# Mutating a minibinder against a sigma subunit

The binder covers a surface made of a helix, the strands beside it and nearby loops. This surface belongs to a specialized sigma subunit of DNA-directed RNA polymerase from Pseudonocardiaceae, possibly just one domain of that protein. Every structure and binding effect described here comes from computation, not experiment.

Target sequence: MSYTVDVSRADKVWHVHVVEIDRVTQARTLAEVPEMAIDLIYIMTGESDAALDVEVDLPETAAKHLAEARRLRRVESEARSAAATELREAAVELKRQGLSMRDLGDAIGVSHQRASQLTSGRT

Starting binder sequence: MKYSEKFDELYAELIEEVEESGGLYSEVQGEAIDTVFEAAENRKRESDEEFQKHLYRLAKMVFEILKEQVEEKKQ

Here is the predicted structure of the unmutated complex.
Amino acid sequence: MSYTVDVSRADKVWHVHVVEIDRVTQARTLAEVPEMAIDLIYIMTGESDAALDVEVDLPETAAKHLAEARRLRRVESEARSAAATELREAAVELKRQGLSMRDLGDAIGVSHQRASQLTSGRT
Amino acid sequence: MKYSEKFDELYAELIEEVEESGGLYSEVQGEAIDTVFEAAENRKRESDEEFQKHLYRLAKMVFEILKEQVEEKKQ
């Protein structure tokens, strides 16, 4: 069973509410929340290693900035992945045309060792 | 030391800290304390070290937070 863990800030600590059993505990840091929720669920139900859905209650303005930062990080990650794909395709094509790893590396701006890695591990 | 023994020692300290607080803690913190008291009453699984481990960890967190709040009021 998956449990909903509602987390909010109260009195300089995190208030941890497990909705399905309507029981609470506390944590000093967000990192401690999963462990504390698992302890609470075990004590109340006997279920070990329960699956958790942790929802942290943040101020709306902070939540908006965080959401935008996460979106921009995703765009950055996708762009880096796409650039890596294009670089590999270029390396593979130059290898097919018969360039040495030395010339291939120089042409695409990577070390000769890196050029070899790009053309050998294609998936 | 076994977790049952660790919990018994901690539980005594928790009771003392609740008295030291004078009952002056938030409703949310009071609910967390009550959860520990409820679990302690349900120790019919006393021979189960895994239960005692989870109970000790939960109670320790609640105790340390309460202790810090009591100490802050002395400032």

The binder has 75 residues and meets the target mainly through its second and third helices. Each mutant is made from the best design so far and compared with it.

## R57N

Problem: Does R57N make the binder–target association less stable?

Solution: Yes, association is predicted to be far less stable. Binder Arg57, in helix 3, lies against target Asp39 and forms a salt bridge with it. Asparagine is shorter and neutral, so it probably cannot replace that pairing, and the mutant has no reliable modelled placement. Arginine stays.

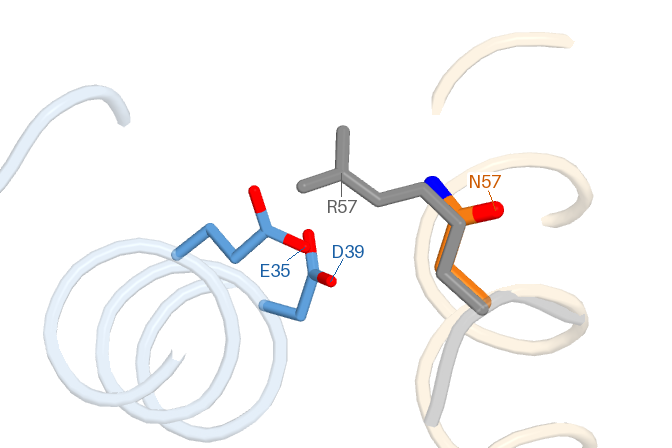
R57N near target Glu35 and Asp39, with the old side chain gray, the new one orange and target residues blue. These views use one predicted model apiece and draw its polar contacts as dashes; a bond that most other predictions lack is treated as absent in the text.

## D48E

Problem: True or false: D48E strengthens binding to the target.

Solution: False; predicted binding gets much weaker. Binder Asp48, in the loop before helix 3, hydrogen-bonds to target Tyr42. Glutamate keeps the charge and adds a methylene, which may suit the loop poorly, but the mutant docks too uncertainly to reveal a cause. Aspartate stays.

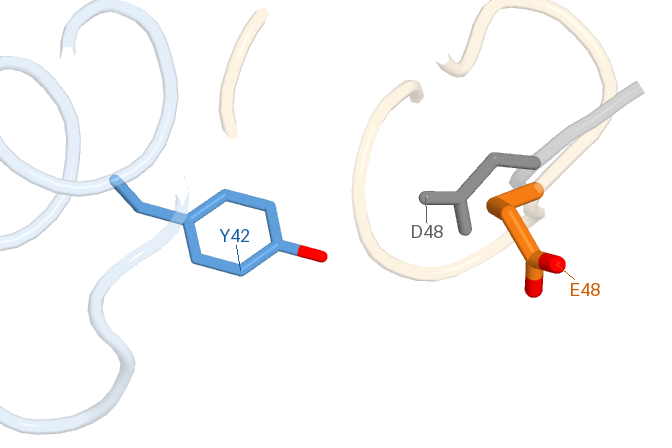
D48E beside target Tyr42.

## H54R

Problem: Is H54R likely to make the binder stickier toward the target?

Solution: Yes, it is predicted to be stickier. Binder His54, in helix 3, hydrogen-bonds to target Asp39 and rests against it and Tyr42. Arginine still touches both, forms a salt bridge with Asp39 and reaches target Ile43. A long, positive side chain plausibly suits an acid with hydrophobic neighbors. H54R becomes the best design so far.

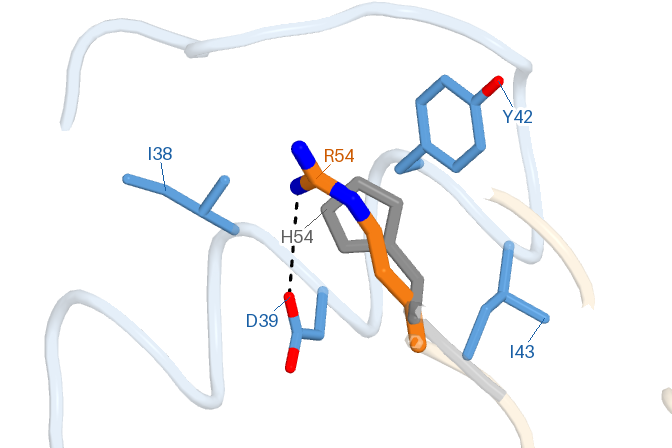
H54R among target Ile38, Asp39, Tyr42 and Ile43.

## F51M/E64D/I65L

Problem: Does F51M/E64D/I65L make the association less stable?

Solution: Yes, the computed association is less stable. All three positions lie in binder helix 3. Met51 touches target Tyr42 and Ile43 as phenylalanine does, and Leu65 keeps isoleucine's contacts with target Val13 and Gln26 while adding Arg28. The shorter Asp64 loses glutamate's salt bridge to target Arg28. That may matter, but hydrogen bonds elsewhere also disappear, and no mutation is tested alone. None is kept.

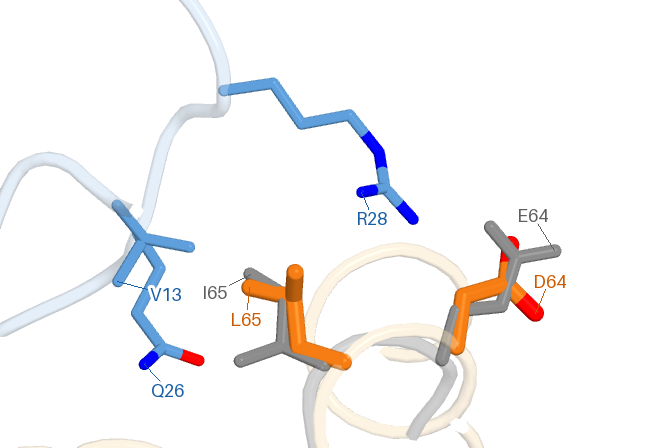
E64D and I65L near target Val13, Gln26 and Arg28.

## Q29N/R54K/Q69D

Problem: True or false: Q29N/R54K/Q69D strengthens binding.

Solution: False; modelled binding is far weaker. In binder helix 2, shortening Gln29 to asparagine loses a hydrogen bond to target Gln26. In helix 3, Asp69 gives up glutamine's contact with target Asp11, perhaps because like charges repel. Lys54 retains arginine's contacts, including the salt bridge to target Asp39, but the binder shifts as a whole. The causes cannot be separated, and the set is dropped.

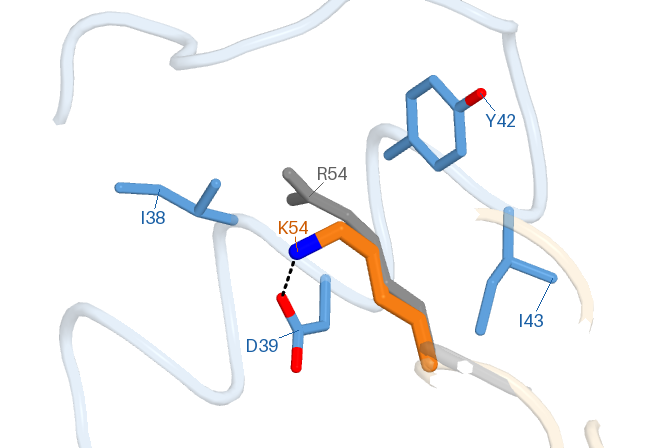
R54K among target Ile38, Asp39, Tyr42 and Ile43.

## A32S

Problem: Is A32S likely to make the binder stickier?

Solution: No, it is predicted to be much less sticky. Binder Ala32, in helix 2, sits against Gln26 on a target strand, and so does serine. Farther away, binder Ser26 loses its hydrogen bond to target Asp11. These contacts hardly explain so large an effect, though a hydroxyl may be costly to bury here. Alanine stays.

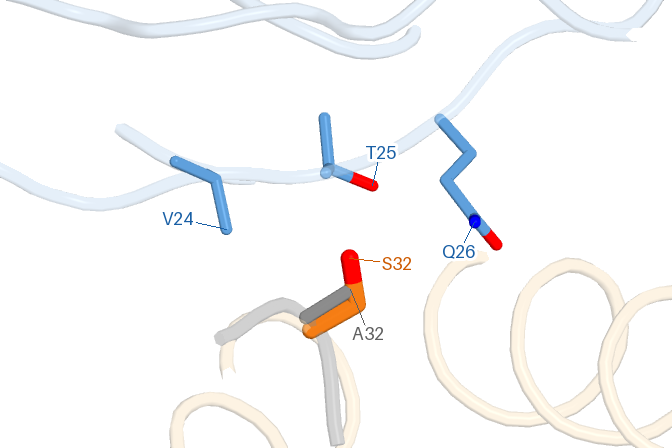
A32S beside target Val24, Thr25 and Gln26.

## A32H/M61F/I65M

Problem: Does A32H/M61F/I65M destabilize the association?

Solution: Yes, the predicted association is far less stable. Binder His32 extends alanine's contact to target Val24 and Thr25 and hydrogen-bonds to Gln26. In helix 3, Phe61 trades methionine's contact with target Met36 for Arg28, while Met65 keeps target Val13 but loses Gln26. Binder Leu55 and Leu58 also lose contacts, so the added bulk may disturb the wider fit. All three mutations are discarded.

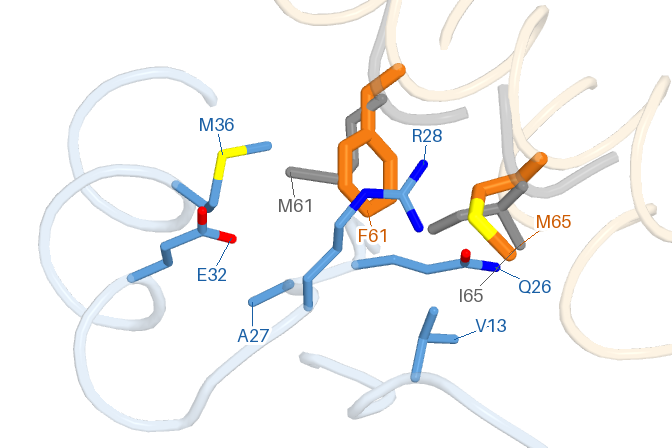
M61F and I65M near target Val13, Gln26, Ala27, Arg28 and Met36.

## D48S

Problem: True or false: D48S strengthens binding.

Solution: False; predicted binding is essentially unchanged. Serine in the binder loop only grazes target Tyr42, losing aspartate's hydrogen bond. That bond therefore seems dispensable, and its loss alone is unlikely to explain D48E. With nothing gained, Asp48 stays.

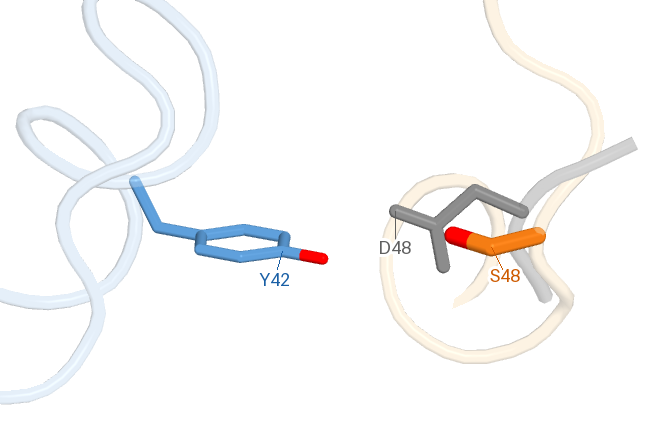
D48S beside target Tyr42.

## R54L

Problem: Is R54L likely to make the binder stickier?

Solution: No, it is expected to be far less sticky. Like arginine, binder Leu54 touches target Asp39, Tyr42 and Ile43, but it cannot form the salt bridge. Covering an acid without offering a polar partner is probably costly. Binder Glu50 also loses contact with target Tyr42. Arg54 stays.

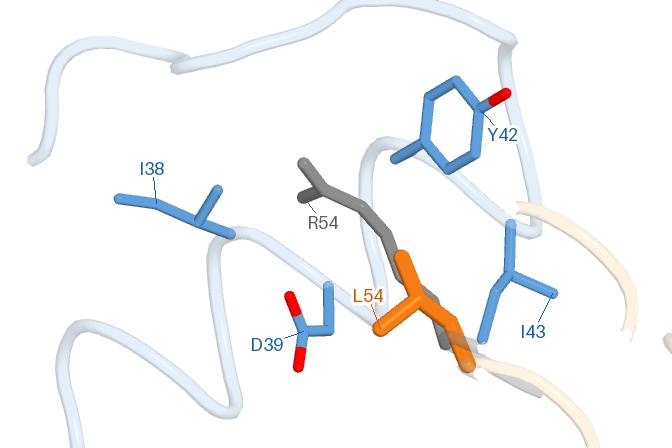
R54L among target Ile38, Asp39, Tyr42 and Ile43.

## R54P

Problem: Does R54P make the association less stable?

Solution: Yes, the modelled association is much less stable. Binder Pro54 touches the same target residues as arginine but forfeits the salt bridge to Asp39. Proline also lacks the backbone NH that a helix uses for hydrogen bonding. Distortion of helix 3 could explain why binder Asp48 and Glu50 both lose hold of target Tyr42. The mutation is dropped.

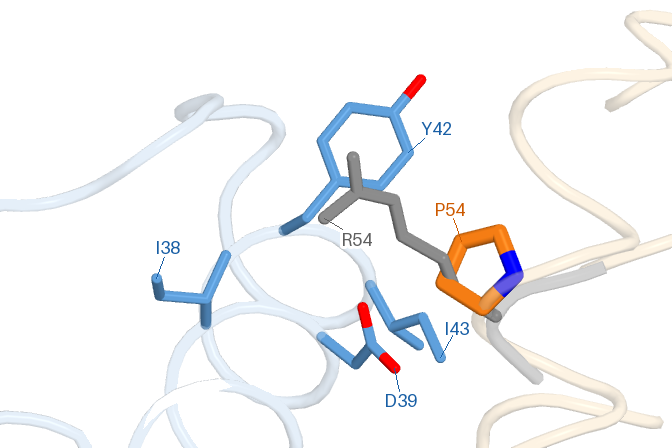
R54P among target Ile38, Asp39, Tyr42 and Ile43.

## R57L

Problem: True or false: R57L strengthens binding.

Solution: False; computed binding gets weaker. In the best design so far, binder Arg57 forms salt bridges with both Glu35 and Asp39 on the target helix. Leucine makes no lasting target contact. Together with R57N, this suggests that the position needs reach and positive charge, so arginine remains.

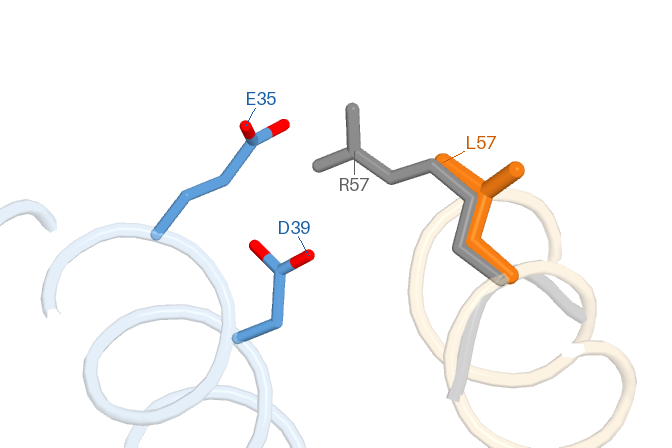
R57L near target Glu35 and Asp39.

## L55Y

Problem: Is L55Y likely to make the binder stickier?

Solution: No, it is predicted to be less sticky. Binder Leu55, in helix 3, nestles against target Ile43. Tyrosine keeps that contact, but neighboring binder Arg54 loses its own contact with Ile43. The larger ring may crowd a spot that suits an aliphatic side chain. Leucine stays.

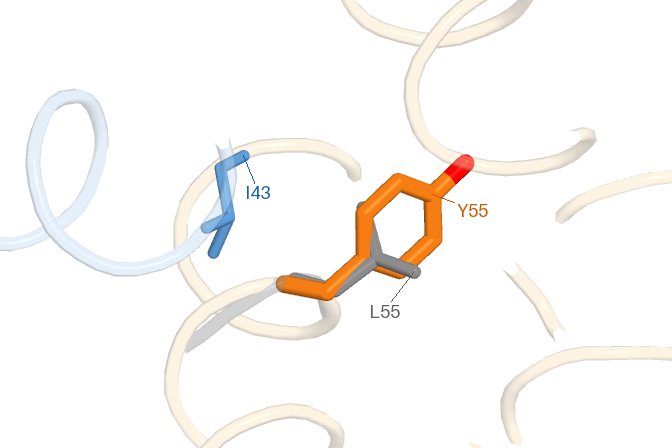
L55Y beside target Ile43.

## E17L/V28Q/A39K

Problem: Does E17L/V28Q/A39K make the association less stable?

Solution: No, the predicted association becomes more stable. Binder position 17, in helix 1, has no persistent target contact with either side chain. In helix 2, Gln28 rests on target His15 as valine does. Binder Ala39 only brushes target Ile43, whereas lysine lies along Ile43 and Met44 and hydrogen-bonds to the Ile43 backbone.

Lysine's long carbon chain and polar tip could suit this spot, but no mutant isolates its contribution. The gain comes even though binder Ser26 and Gln29 lose their hydrogen bonds to the target. All three mutations join H54R in the best design so far.

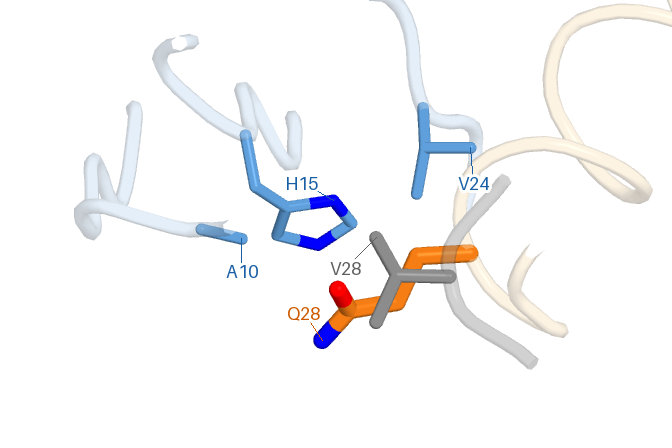
V28Q near target Ala10, His15 and Val24.

## V36I/L58F/V62A

Problem: True or false: V36I/L58F/V62A strengthens binding.

Solution: False; modelled binding is about the same. Binder Leu58, in helix 3, touches target Thr25, Met36, Asp39, Leu40 and Ile43. Phenylalanine keeps Thr25, Leu40 and Ile43, apparently an adequate hydrophobic fit in this combination. Binder positions 36 and 62 have little or no target contact before or after. The set is not adopted.

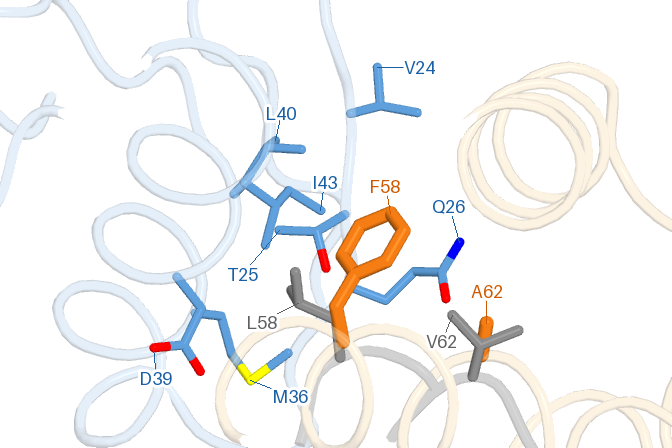
L58F and V62A near target Thr25, Gln26, Met36, Asp39, Leu40 and Ile43.

## A32S/L58F/V62A

Problem: Is A32S/L58F/V62A likely to make the binder stickier?

Solution: No, it is predicted to be far less sticky. No dependable complex emerges, so new contacts cannot be read. Binder Ala32 now sits against target Val24 and Thr25, and replacing it is the likeliest cause, since L58F and V62A are tolerated alongside V36I. This set is also dropped.

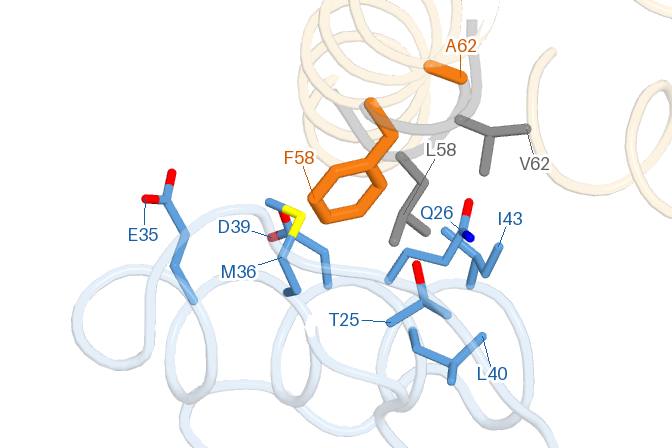
L58F and V62A, laid onto the earlier design's pose, near target Thr25, Gln26, Met36, Leu40 and Ile43.

## A32S again

Problem: Does A32S alone make the current association less stable?

Solution: Yes, the predicted association is far less stable. Where binder Ala32 fits against target Val24 and Thr25, serine leaves the binder without a trustworthy placement. A32S is thus enough to produce a large loss in two different backgrounds, which suggests a need for a small, nonpolar side chain. Alanine stays.

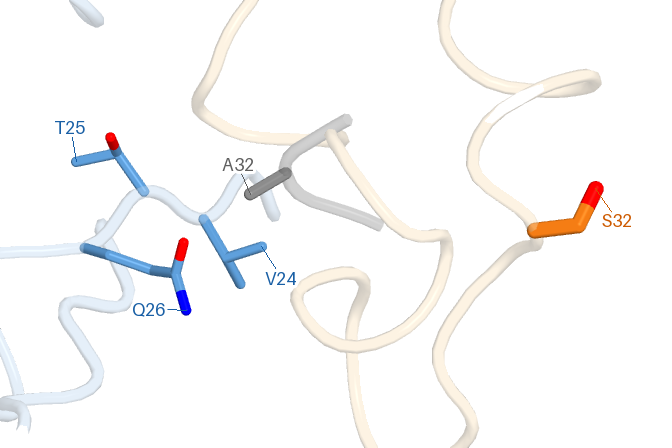
A32S, laid onto the earlier design's pose, beside target Val24, Thr25 and Gln26.

## L58Y

Problem: True or false: L58Y strengthens binding.

Solution: False; computed binding gets much weaker. Binder Tyr58 keeps most of leucine's contacts and adds a hydrogen bond to target Thr25. However, binder Glu38 loses its salt bridge to target Arg23, and binder Ala32 and Met61 lose contacts too. Since phenylalanine is tolerated, albeit with accompanying mutations, the trouble may be the hydroxyl or a ring with too little room. Leu58 stays.

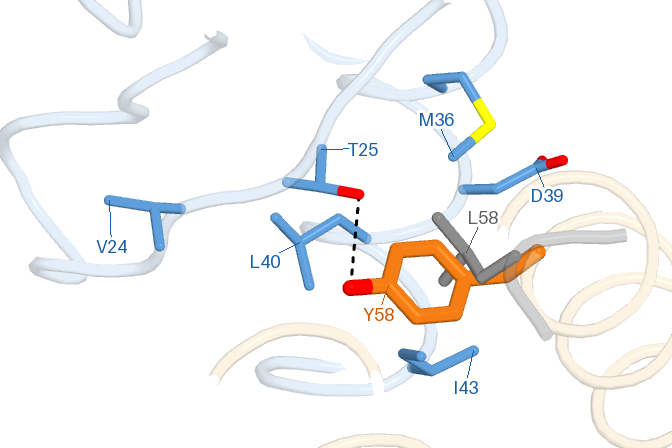
L58Y among target Thr25, Met36, Asp39, Leu40 and Ile43.

## Q29I

Problem: Is Q29I likely to make the binder stickier?

Solution: No, predicted stickiness is about the same. Binder Gln29, in helix 2, now touches target Gln26 without a hydrogen bond, and isoleucine does likewise. Small gains by binder Thr35 and Met61 may offset the contacts that Ala32 loses. Glutamine is retained.

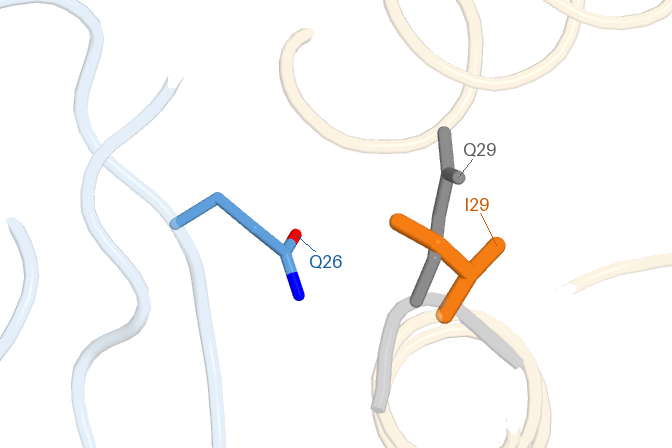
Q29I beside target Gln26.

## The resulting design

The best design overall carries E17L/V28Q/A39K/H54R. It is predicted to bind far better than the starting binder, and its interface is modelled with confidence.

Final binder sequence: MKYSEKFDELYAELIELVEESGGLYSEQQGEAIDTVFEKAENRKRESDEEFQKRLYRLAKMVFEILKEQVEEKKQ

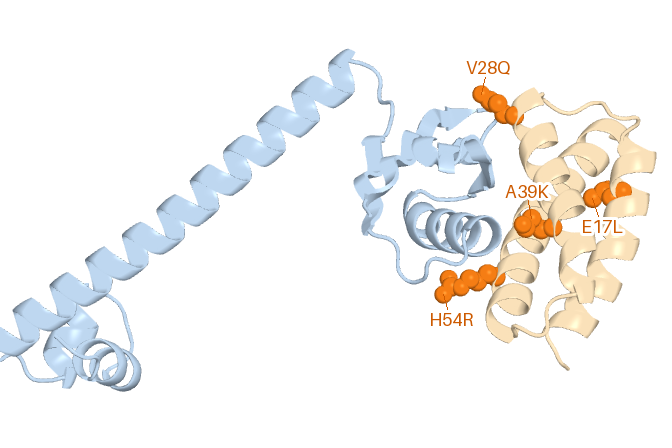
The whole final complex, with the target pale blue, the binder pale orange and the side chains that differ from the start as orange spheres.

## What this target wants

The predictions favor arginine at binder positions 54 and 57, facing the acidic patch of target Asp39 and Glu35. Beside that patch, they favor hydrophobic cover from binder Phe51, Leu55 and Leu58, which together span target Met36, Leu40, Tyr42 and Ile43. Against the target strand at Val24 and Thr25, binder position 32 does best as alanine.

Binder Lys39 reaches target Ile43 and Met44, although its benefit is seen only together with Leu17 and Gln28. Binder Met61 and Ile65 cover the region around target Arg28, and binder Glu38, Glu68 and Glu72 pair with target Arg23, Arg28 and Lys12, respectively. Their individual importance is untested.

The predictions disfavor serine at binder position 32, glutamate at 48, leucine or proline at 54, asparagine or leucine at 57, and tyrosine at 55 or 58. They tolerate isoleucine at 29 and serine at 48. Overall, they favor matched charges and a close hydrophobic fit over an extra hydrogen bond that unsettles neighboring contacts.